# Designing a minibinder against an OmpR/PhoB-type domain-containing protein

The binder covers a surface of this OmpR/PhoB-type domain-containing protein made of two β-strands and the helix between them. The strands offer backbone hydrogen bonds, and the helix presents aromatic and aliphatic side chains. All structures and binding effects here are computed predictions, not experimental measurements.

Target sequence: MQFKEGIDVKKIIVIKLDDPDDFFYNSILSLFSSHGADVKIITGDGTKISVAPELTIHQSERRVFSSDSEIILTRKEYDIFLYFIQNANQVLTFTQIYEHLWQEPDYGTGQEVVSHHVRSLRRKLQLDNRSSCRICSVRGIGYRFEKS

Starting binder, 82 residues: GEVRDLELTLDGETYLIRIYINPEAAELGLPPPEELRDEELMVRITIEYHDPETGRLTRRLRLDDPEYQREARDIIREYRAR

A model of the two together, with the target as the first chain:
């Protein structure tokens, strides 16, 4: 964890929460304020998605990171990836993917167009080198994003 | 996980607080907090100290640590005071 740029700090405290509704998070903020602490929120608007231990989406910025390094995706590649993540472990047909992302009927080119983008996405994300997630082809049907 | 970083200034000292919210927490089927004792809620809260120079873990507070008990119970008490 590296966030000491321009900050002279006495201690770094990490609090890990099983907190689906932010009950403890909000209590922590309230507790700090009630003890006279000046609290500044530096990061974490709640839109970062951990796809795998080393692979993160910063959703508010539409950016993807492998550990410390940004992976540059085109707009379509990002949208497809997010759509896969939102539908993890479900088969999405070529036509479903095409019509969702391109907002028009699949007149017969959906499989070719989608497959082109998925191939690029797989390469950029280096999914062949990851054990925690992958995009599986379902022959003749579509794709399934698998997350362990 | 979902990460929220805070800069806390108290008594002239600056602390960095990283709050990591478990992205799988909604899938755990957690009971409503109102139905649980404090000790049962405490397992949902982990507190660690990290080195300000290197960022590395220096200490994980164990459940039976008096310091952990104090901090975690303060969080739970604040939640219940609603």
């Amino acid at each position: 964890m590296q966030f000491k740029e321009g900050i002279d700090v006495k201690k770094i405290i990490v609090i890990k929460l099983d907190d689906p509704d932010d009950f403890f998070y909000n209590s922590i903020l309230s507790l700090f304020s009630s003890h006279g602490a000046d609290v500044k929120i530096i990061t974490g608007d709640g839109t970062k998605i951990s796809v795998a231990p080393e692979l993160t989406i910063h959703q508010s910025e539409r950016r993807v990171f492998s550990s410390d390094s940004e992976i540059i995706l085109t707009r379509k590649e990002y949208d497809i990836f997010l759509y896969f993540i939102q539908n993890a472990n479900q088969v999405l047909t070529f036509t479903q993917i095409y019509e969702h992302l391109w907002q028009e009927p699949d007149y017969g080119t959906g499989q070719e167009v989608v497959s082109h983008h998925v191939r690029s996405l797989r390469r950029k994300l280096q999914l062949d080198n990851r054990s925690s997630c992958r995009i599986c082809s379902v022959r003749g049907i579509g794709y399934r994003f698998e997350k362990s | 996980g979902e990460v929220r970083d805070l800069e806390l200034t108290l008594d002239g000292e600056t602390y960095l607080i990283r709050i990591y919210i478990n992205p799988e927490a909604a899938e755990l089927g957690l009971p409503p907090p109102e139905e649980l004792r404090d000790e049962e809620l405490m397992v949902r809260i982990t507190i660690e100290y990290h080195d300000p120079e290197t960022g590395r873990l220096t200490r994980r507070l164990r459940l039976d640590d008096p310091e952990y008990q104090r901090e975690a119970r303060d969080i739970i008490r604040e939640y219940r005071a609603r």

Each trial mutates the working design, the best binder so far, which changes only when a trial improves on it. Mutated residues are always the binder's, and the partners they touch are the target's.

## Trial 1

Q: Binder Y79 packs against target F23 and hydrogen-bonds through its backbone to S27; R37 and V43 have no steady partners. What does R37->S + V43->R + Y79->F do?

A: It is predicted to be beneficial and gives the new working design. F79 keeps F23 but loses the hydrogen bond, R43 grazes D18, and S37 stays unengaged. The contacts do not explain the gain.

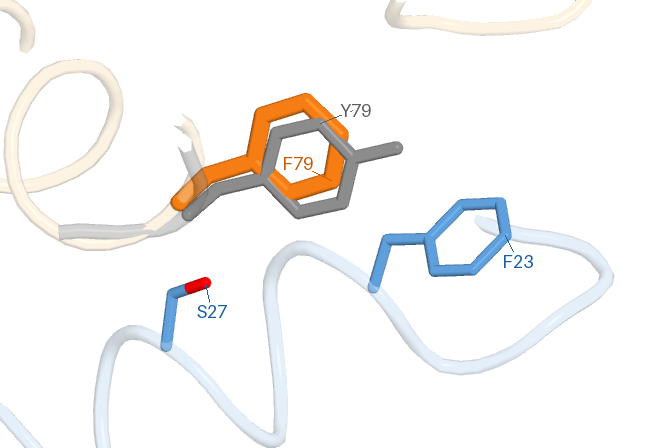
Y79->F near target F23 and S27, with the old side chain gray, the new one orange and target residues blue. These views use one predicted model apiece and draw its polar contacts as dashes; a bond that most other predictions lack is treated as absent in the text.

## Trial 2

Q: Binder E2 grazes target E61, and loop residue G55 brushes I72 and K124. How does E2->R + G55->R fare?

A: The pair is predicted to be strongly deleterious. R2 forms a salt bridge with D22, R55 meets F3, and the binder shifts. The loop may have trouble accommodating a long side chain.

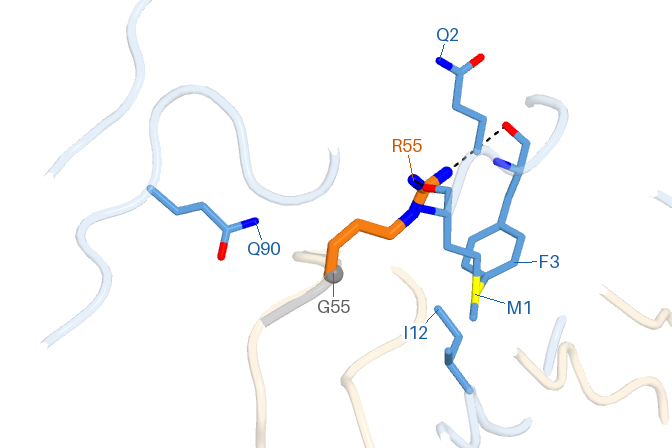
G55->R with target M1, F3 and I12.

## Trial 3

Q: In the binder's second strand, Y15 touches target K10 and K11, and I19 touches L17, Y25 and I28. Y20 pairs with I15 and L17 and hydrogen-bonds to E70. What follows from Y15->W + I19->P + Y20->F?

A: A strongly deleterious effect is predicted. W15 contacts K11 and I13, P19 keeps only Y25, and F20 only K16. Proline lacks a backbone NH and probably disturbs the strand, while phenylalanine has no hydroxyl for E70.

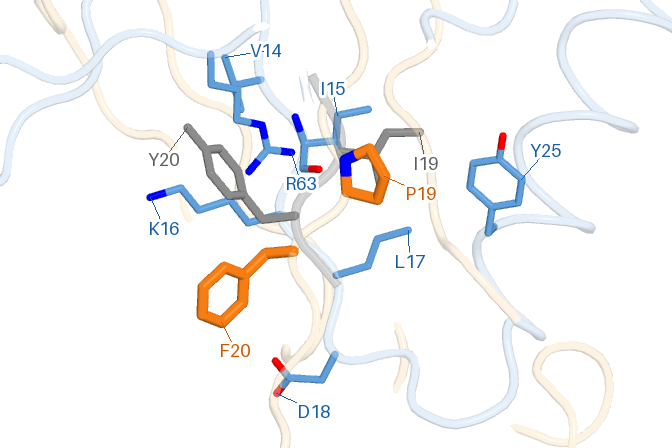
I19->P + Y20->F with target I15, K16, L17 and Y25.

## Trial 4

Q: In the binder's loops, N22 hydrogen-bonds to target L17 and D18, and E53 forms a salt bridge with R123. What about N22->S + E53->Y?

A: This is predicted to be deleterious. S22 keeps only the backbone bond to L17, while Y53 bonds to H116, S120 and R123. These bonds may not repay the lost salt bridge and D18 contact.

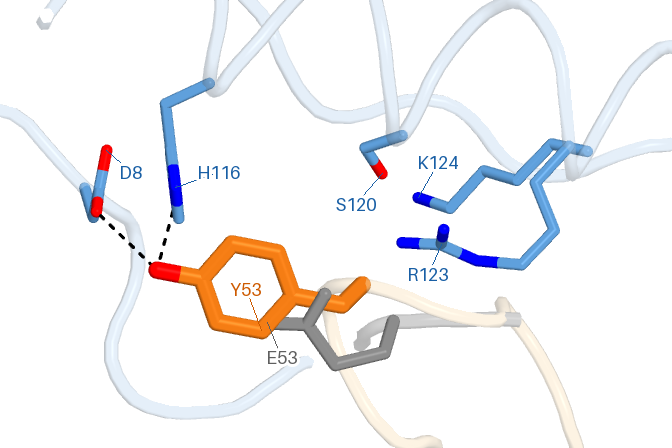
E53->Y with target H116, S120 and R123.

## Trial 5

Q: Binder E7, in the first strand, pairs with target K40, touches I42 and forms a salt bridge with R75. Y49, in the third, lies against K11 and I13. How does E7->K + Y49->Q compare?

A: It is predicted to be strongly deleterious. K7 retains only its backbone pairing, and Q49 only I13. Repulsion from R75 or lost aromatic packing could be responsible.

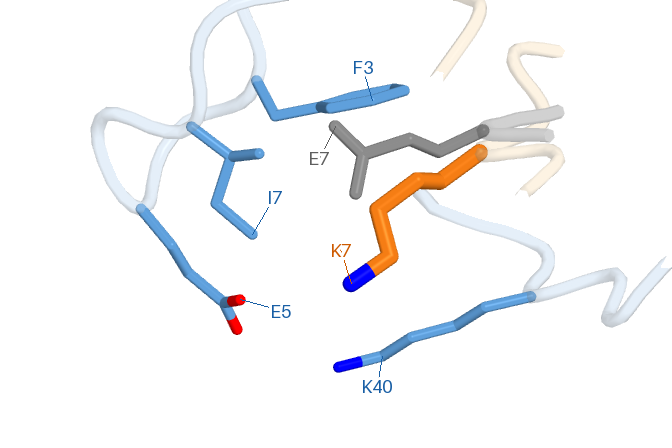
E7->K with target E5 and K40.

## Trial 6

Q: Binder E7 contacts target K40, I42 and R75, while third-strand I45 rests against L17 and F24. What does E7->A + I45->V do?

A: The change is predicted to be strongly deleterious, and the binder cannot be placed reliably. Valine may underfill the hydrophobic site, but there are no dependable contacts to check.

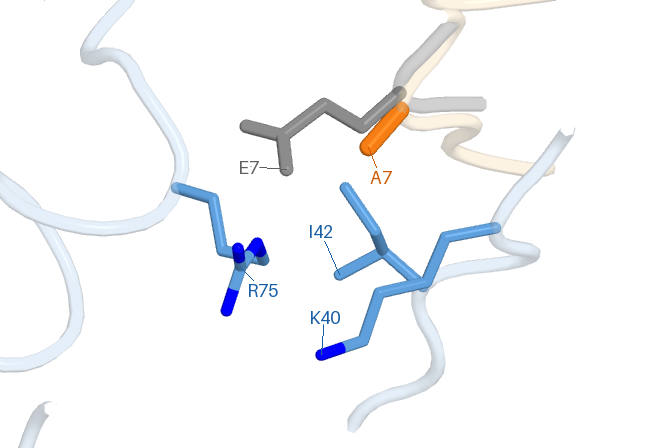
E7->A overlaid on the earlier pose, with target K40, I42 and R75.

## Trial 7

Q: Binder E2 brushes target E61, and F79, in the second helix, touches F23. What comes of E2->R + F79->Y?

A: The prediction is deleterious. R2 again forms a salt bridge with D22, Y79 moves to F24, and binder I75 loses target I28. Together with trial 1, this hints that the less polar ring suits position 79, though neither trial isolates it.

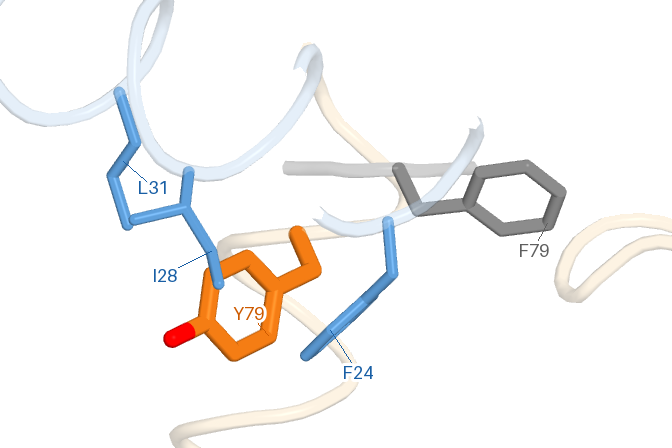
F79->Y with target F24, I28 and L31.

## Trial 8

Q: Binder I17 sits against target I13, I15 and F32. R44, in the first helix, contacts D18 and F24, and E2 grazes E61. How does E2->D + I17->T + R44->K fare?

A: It is predicted to be strongly deleterious. The binder shifts, leaving D2 unengaged, T17 on K11 and I13, and K44 on K16 and L17. Threonine plausibly suits the hydrophobic patch less well than isoleucine.

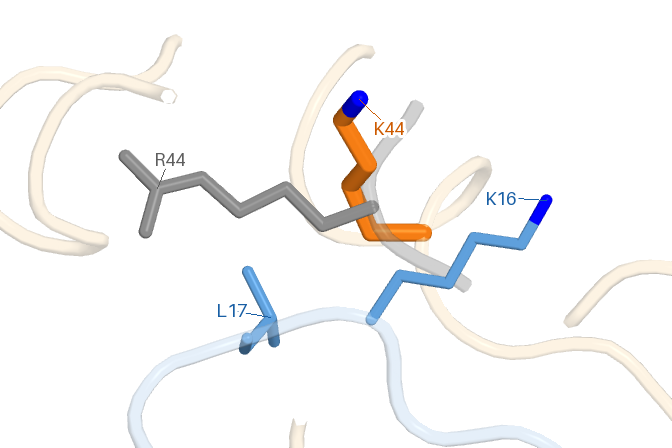
R44->K with target K16 and L17.

## Trial 9

Q: Binder I21, ending the second strand, skims target L17, D19 and D22; helical D74 touches L31. What about I21->E + D74->G?

A: Predicted to be strongly deleterious, the pair yields no trustworthy binding arrangement. Glutamate may repel the nearby aspartates, and glycine may loosen the helix.

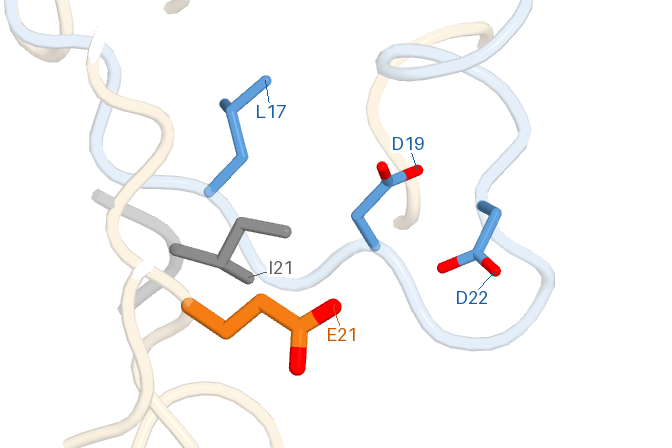
I21->E with target L17, D19 and D22.

## Trial 10

Q: Binder E7 pairs with target K40 and forms a salt bridge with R75, while D74 touches L31. What does E7->N + D74->T do?

A: It is predicted to be beneficial, and both mutations join the working design. T74 keeps L31. N7 now pairs with D38 as the first strand slides by two residues, and binder G1 gains backbone bonds to target G44 and S60. This alignment may outweigh the lost salt bridges, from position 7 to R75 and from binder R4 to target D22.

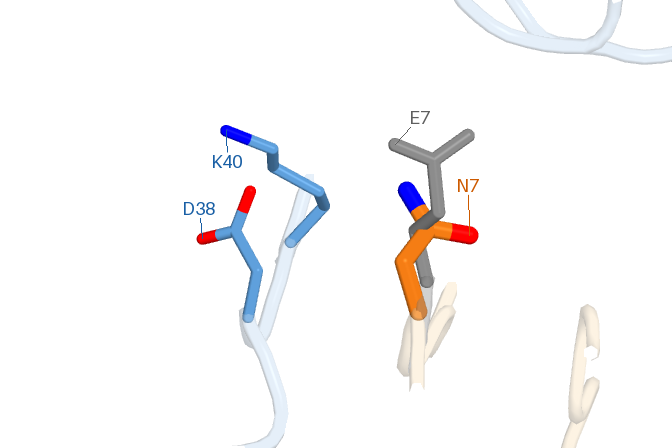
E7->N with target D38 and K40.

## Trial 11

Q: Binder R44 contacts target D18 and F24. Helical E78 touches S27 and L31 and hydrogen-bonds to S30. How does R44->K + E78->Q compare?

A: These mutations are predicted to be strongly deleterious. K44 only skims the target, and Q78 keeps just L31. Lysine may be a poor substitute for arginine's flat packing surface, and glutamine a weaker acceptor for S30.

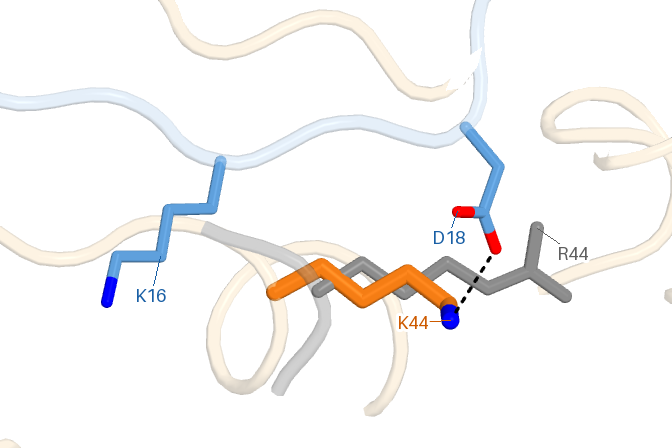
R44->K with target K16 and D18.

## Trial 12

Q: Binder G1 bonds to target G44 and S60. R18 pairs with I13 and I15 and reaches the L73 backbone, and E53 forms a salt bridge with R123. What follows from G1->N + R18->K + E53->Q?

A: A deleterious effect is predicted. N1 loses both bonds, K18 keeps arginine's bonds and adds I72, and Q53 hydrogen-bonds to R123 without charge pairing. The losses at positions 1 and 53 are the likelier causes.

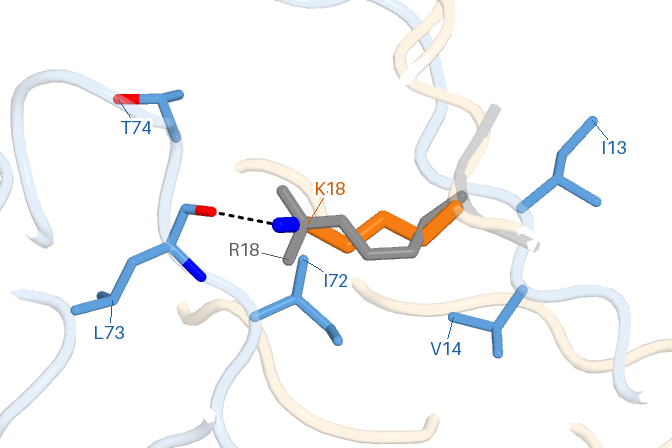
R18->K with target I13, I72 and L73.

## Trial 13

Q: In the binder's loops, L28 grazes target D18, P52 touches V9, K10 and I12, and G55 bonds to the I72 backbone. What does L28->K + P52->A + G55->L do?

A: The set is predicted to be strongly deleterious. K28 has no steady partner, A52 keeps only V9, and L55 meets M1 as the binder shifts. Proline's rigidity and glycine's freedom may both help shape this loop.

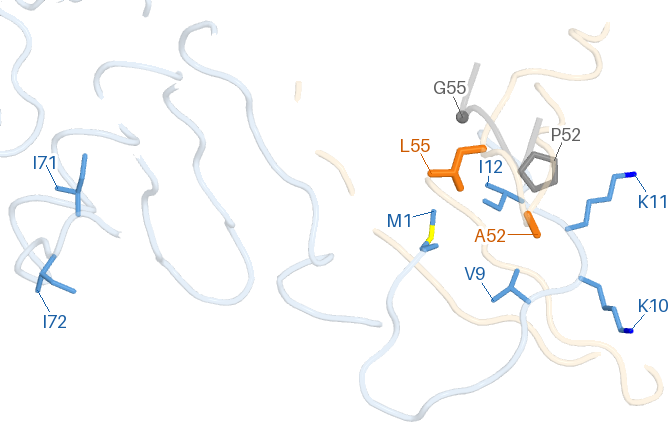
P52->A + G55->L with target M1, V9, I12 and I72.

## Trial 14

Q: Binder Y49 lies against target K11 and I13, while helical E67 has no steady partner. How does Y49->Q + E67->D fare?

A: The prediction is strongly deleterious. Q49 merely brushes I12 and I13, and the first strand returns to its earlier alignment. As in trial 5, losing the ring is a plausible cause.

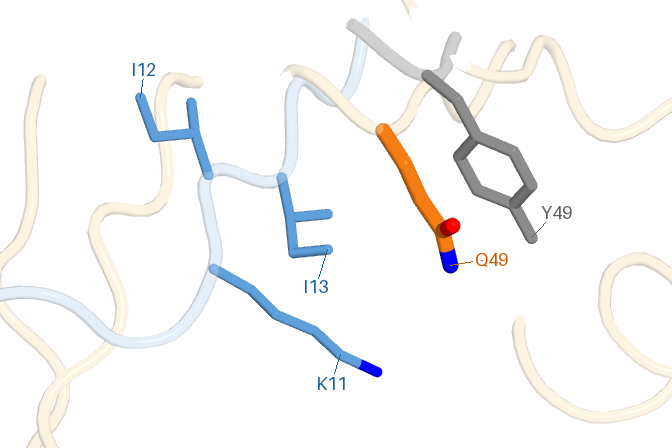
Y49->Q with target K11, I12 and I13.

## Trial 15

Q: Binder D5 pairs with target K40, and Y49 touches K11 and I13. H50 pairs with I12 and also contacts V14 and I72. What about D5->T + Y49->F + H50->L?

A: It is predicted to be strongly deleterious, with no reliable placement. Disturbed third-strand packing is possible, but the three effects cannot be separated.

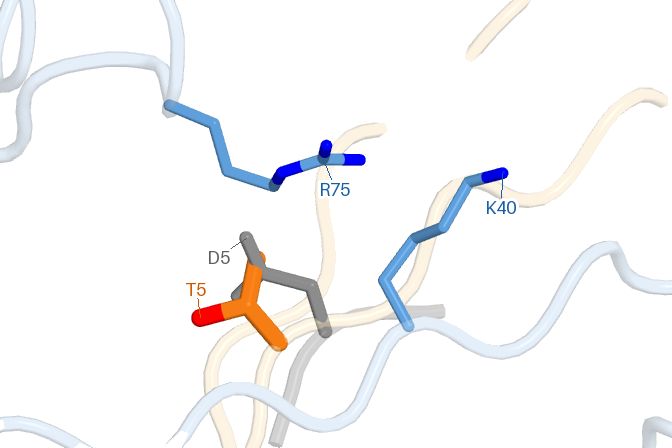
D5->T overlaid on the earlier pose, with target K40 and R75.

## Trial 16

Q: Binder T14, in the second strand, pairs with target K10, and E53 forms a salt bridge with R123. What comes of T14->S + E53->Q?

A: Together they are predicted to be strongly deleterious. S14 stays paired, Q53 trades the salt bridge for a hydrogen bond, and binder G1 loses its backbone bonds. The missing charge and serine's weaker preference for strands may both contribute.

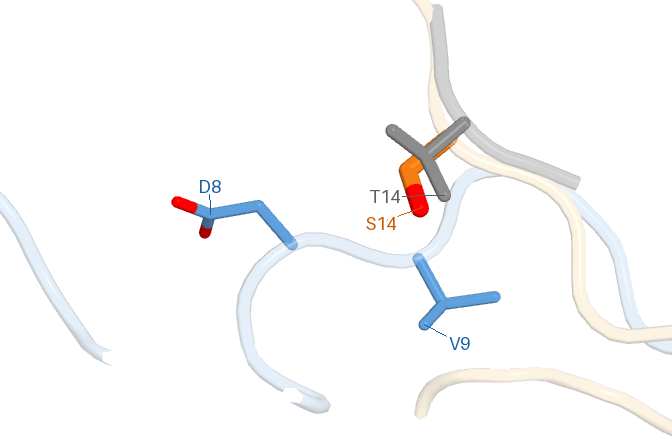
T14->S with target D8 and V9.

## Trial 17

Q: Binder N7 pairs with target D38; L16 pairs with K11 and I13 and touches I12. How does N7->D + L16->F compare?

A: This pair is predicted to be deleterious. F16 adds packing against I42, I72 and T74. D7 recovers K40 and the R75 salt bridge but sits near the like-charged target E5. The first strand slips back, which may cost more than the new contacts provide.

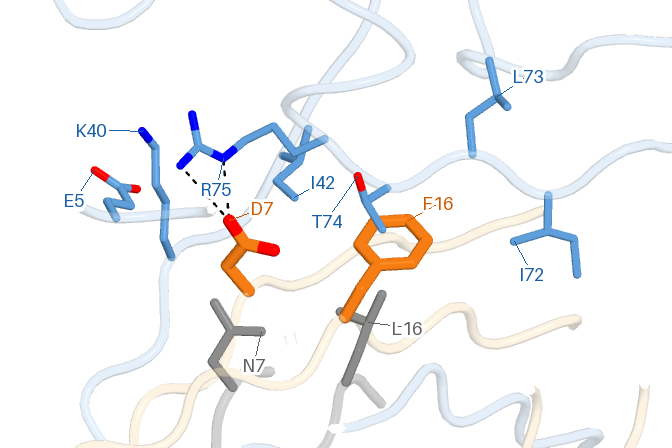
N7->D + L16->F with target E5, K40, I42, I72 and R75.

## Trial 18

Q: Binder E48, in the third strand, pairs with target V14 and forms a salt bridge with K16. Loop residue R56 touches I71, bonds to K124 and Q126, and lies near R130. What does E48->N + R56->M do?

A: A strongly deleterious effect is predicted, and no dependable complex emerges. Asparagine cannot form the salt bridge, and methionine lacks arginine's hydrogen-bond donors; either could matter.

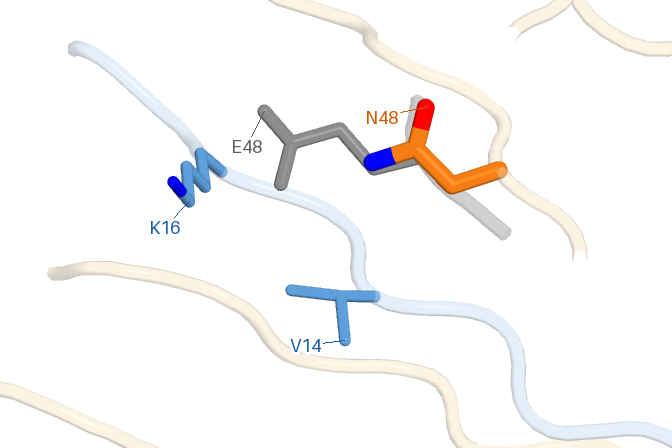
E48->N overlaid on the earlier pose, with target V14 and K16.

## Trial 19

Q: Binder R18 bonds to target I13, I15 and L73, G55 to I72, and E78 to S30. What follows from R18->A + G55->N + E78->R?

A: The combination is predicted to be strongly deleterious and leaves the binder's position uncertain. Alanine's side chain cannot bond to L73, but changes in the loop or helix could matter as much.

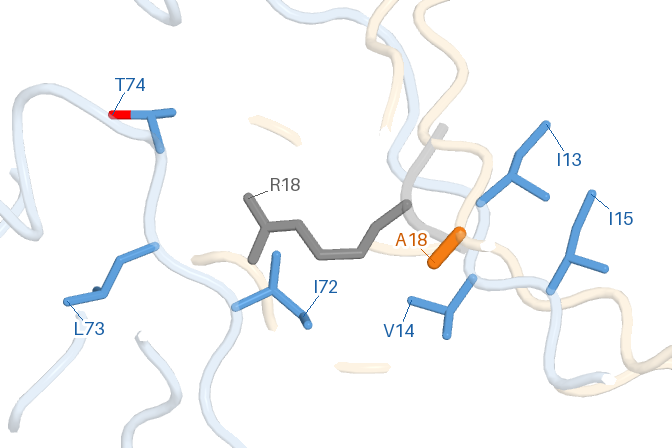
R18->A overlaid on the earlier pose, with target I13, I15 and L73.

## What this target wants from a binder

The best design comes from trial 10 and carries E7->N + R37->S + V43->R + D74->T + Y79->F. Relative to the start, this set is predicted to be strongly beneficial, and its interface is modelled with confidence.

Final sequence: GEVRDLNLTLDGETYLIRIYINPEAAELGLPPPEELSDEELMRRITIEYHDPETGRLTRRLRLDDPEYQREARTIIREFRAR

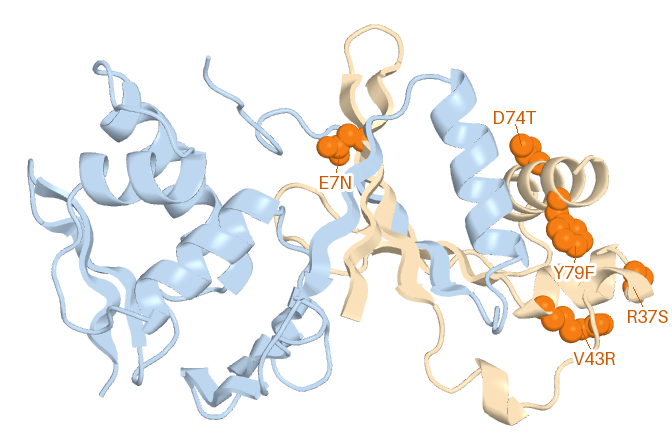
The final complex, with the target pale blue, the binder pale orange and side chains that differ from the start as orange spheres.

The predictions favor extensive backbone pairing: the binder's second and third strands run along target K10 to L17, and its first follows D38 to G44. Asparagine at position 7 and glycine at 1 accompany the preferred alignment. Because every trial combines mutations, preferences at single positions remain inferences.

The favored hydrophobic contacts place binder I17, I19 and I45 against target I15, L17, F24, Y25, I28 and F32, with binder Y49 on K11 and I13 and binder F79 on F23. Around them, the predictions favor glutamates at 48, 53 and 78, facing target K16, R123 and S30, and arginines at 44 and 56. Binder N22 supplies a hydrogen bond to D18, while P52 and G55 appear to fit their loop against the target.

The predictions disfavor proline within the second strand, smaller or polar replacements at hydrophobic sites, bulk at position 55, and acid beside target D19 and D22. An extra salt bridge or larger ring brings no predicted gain in the variants where the surrounding contacts slip.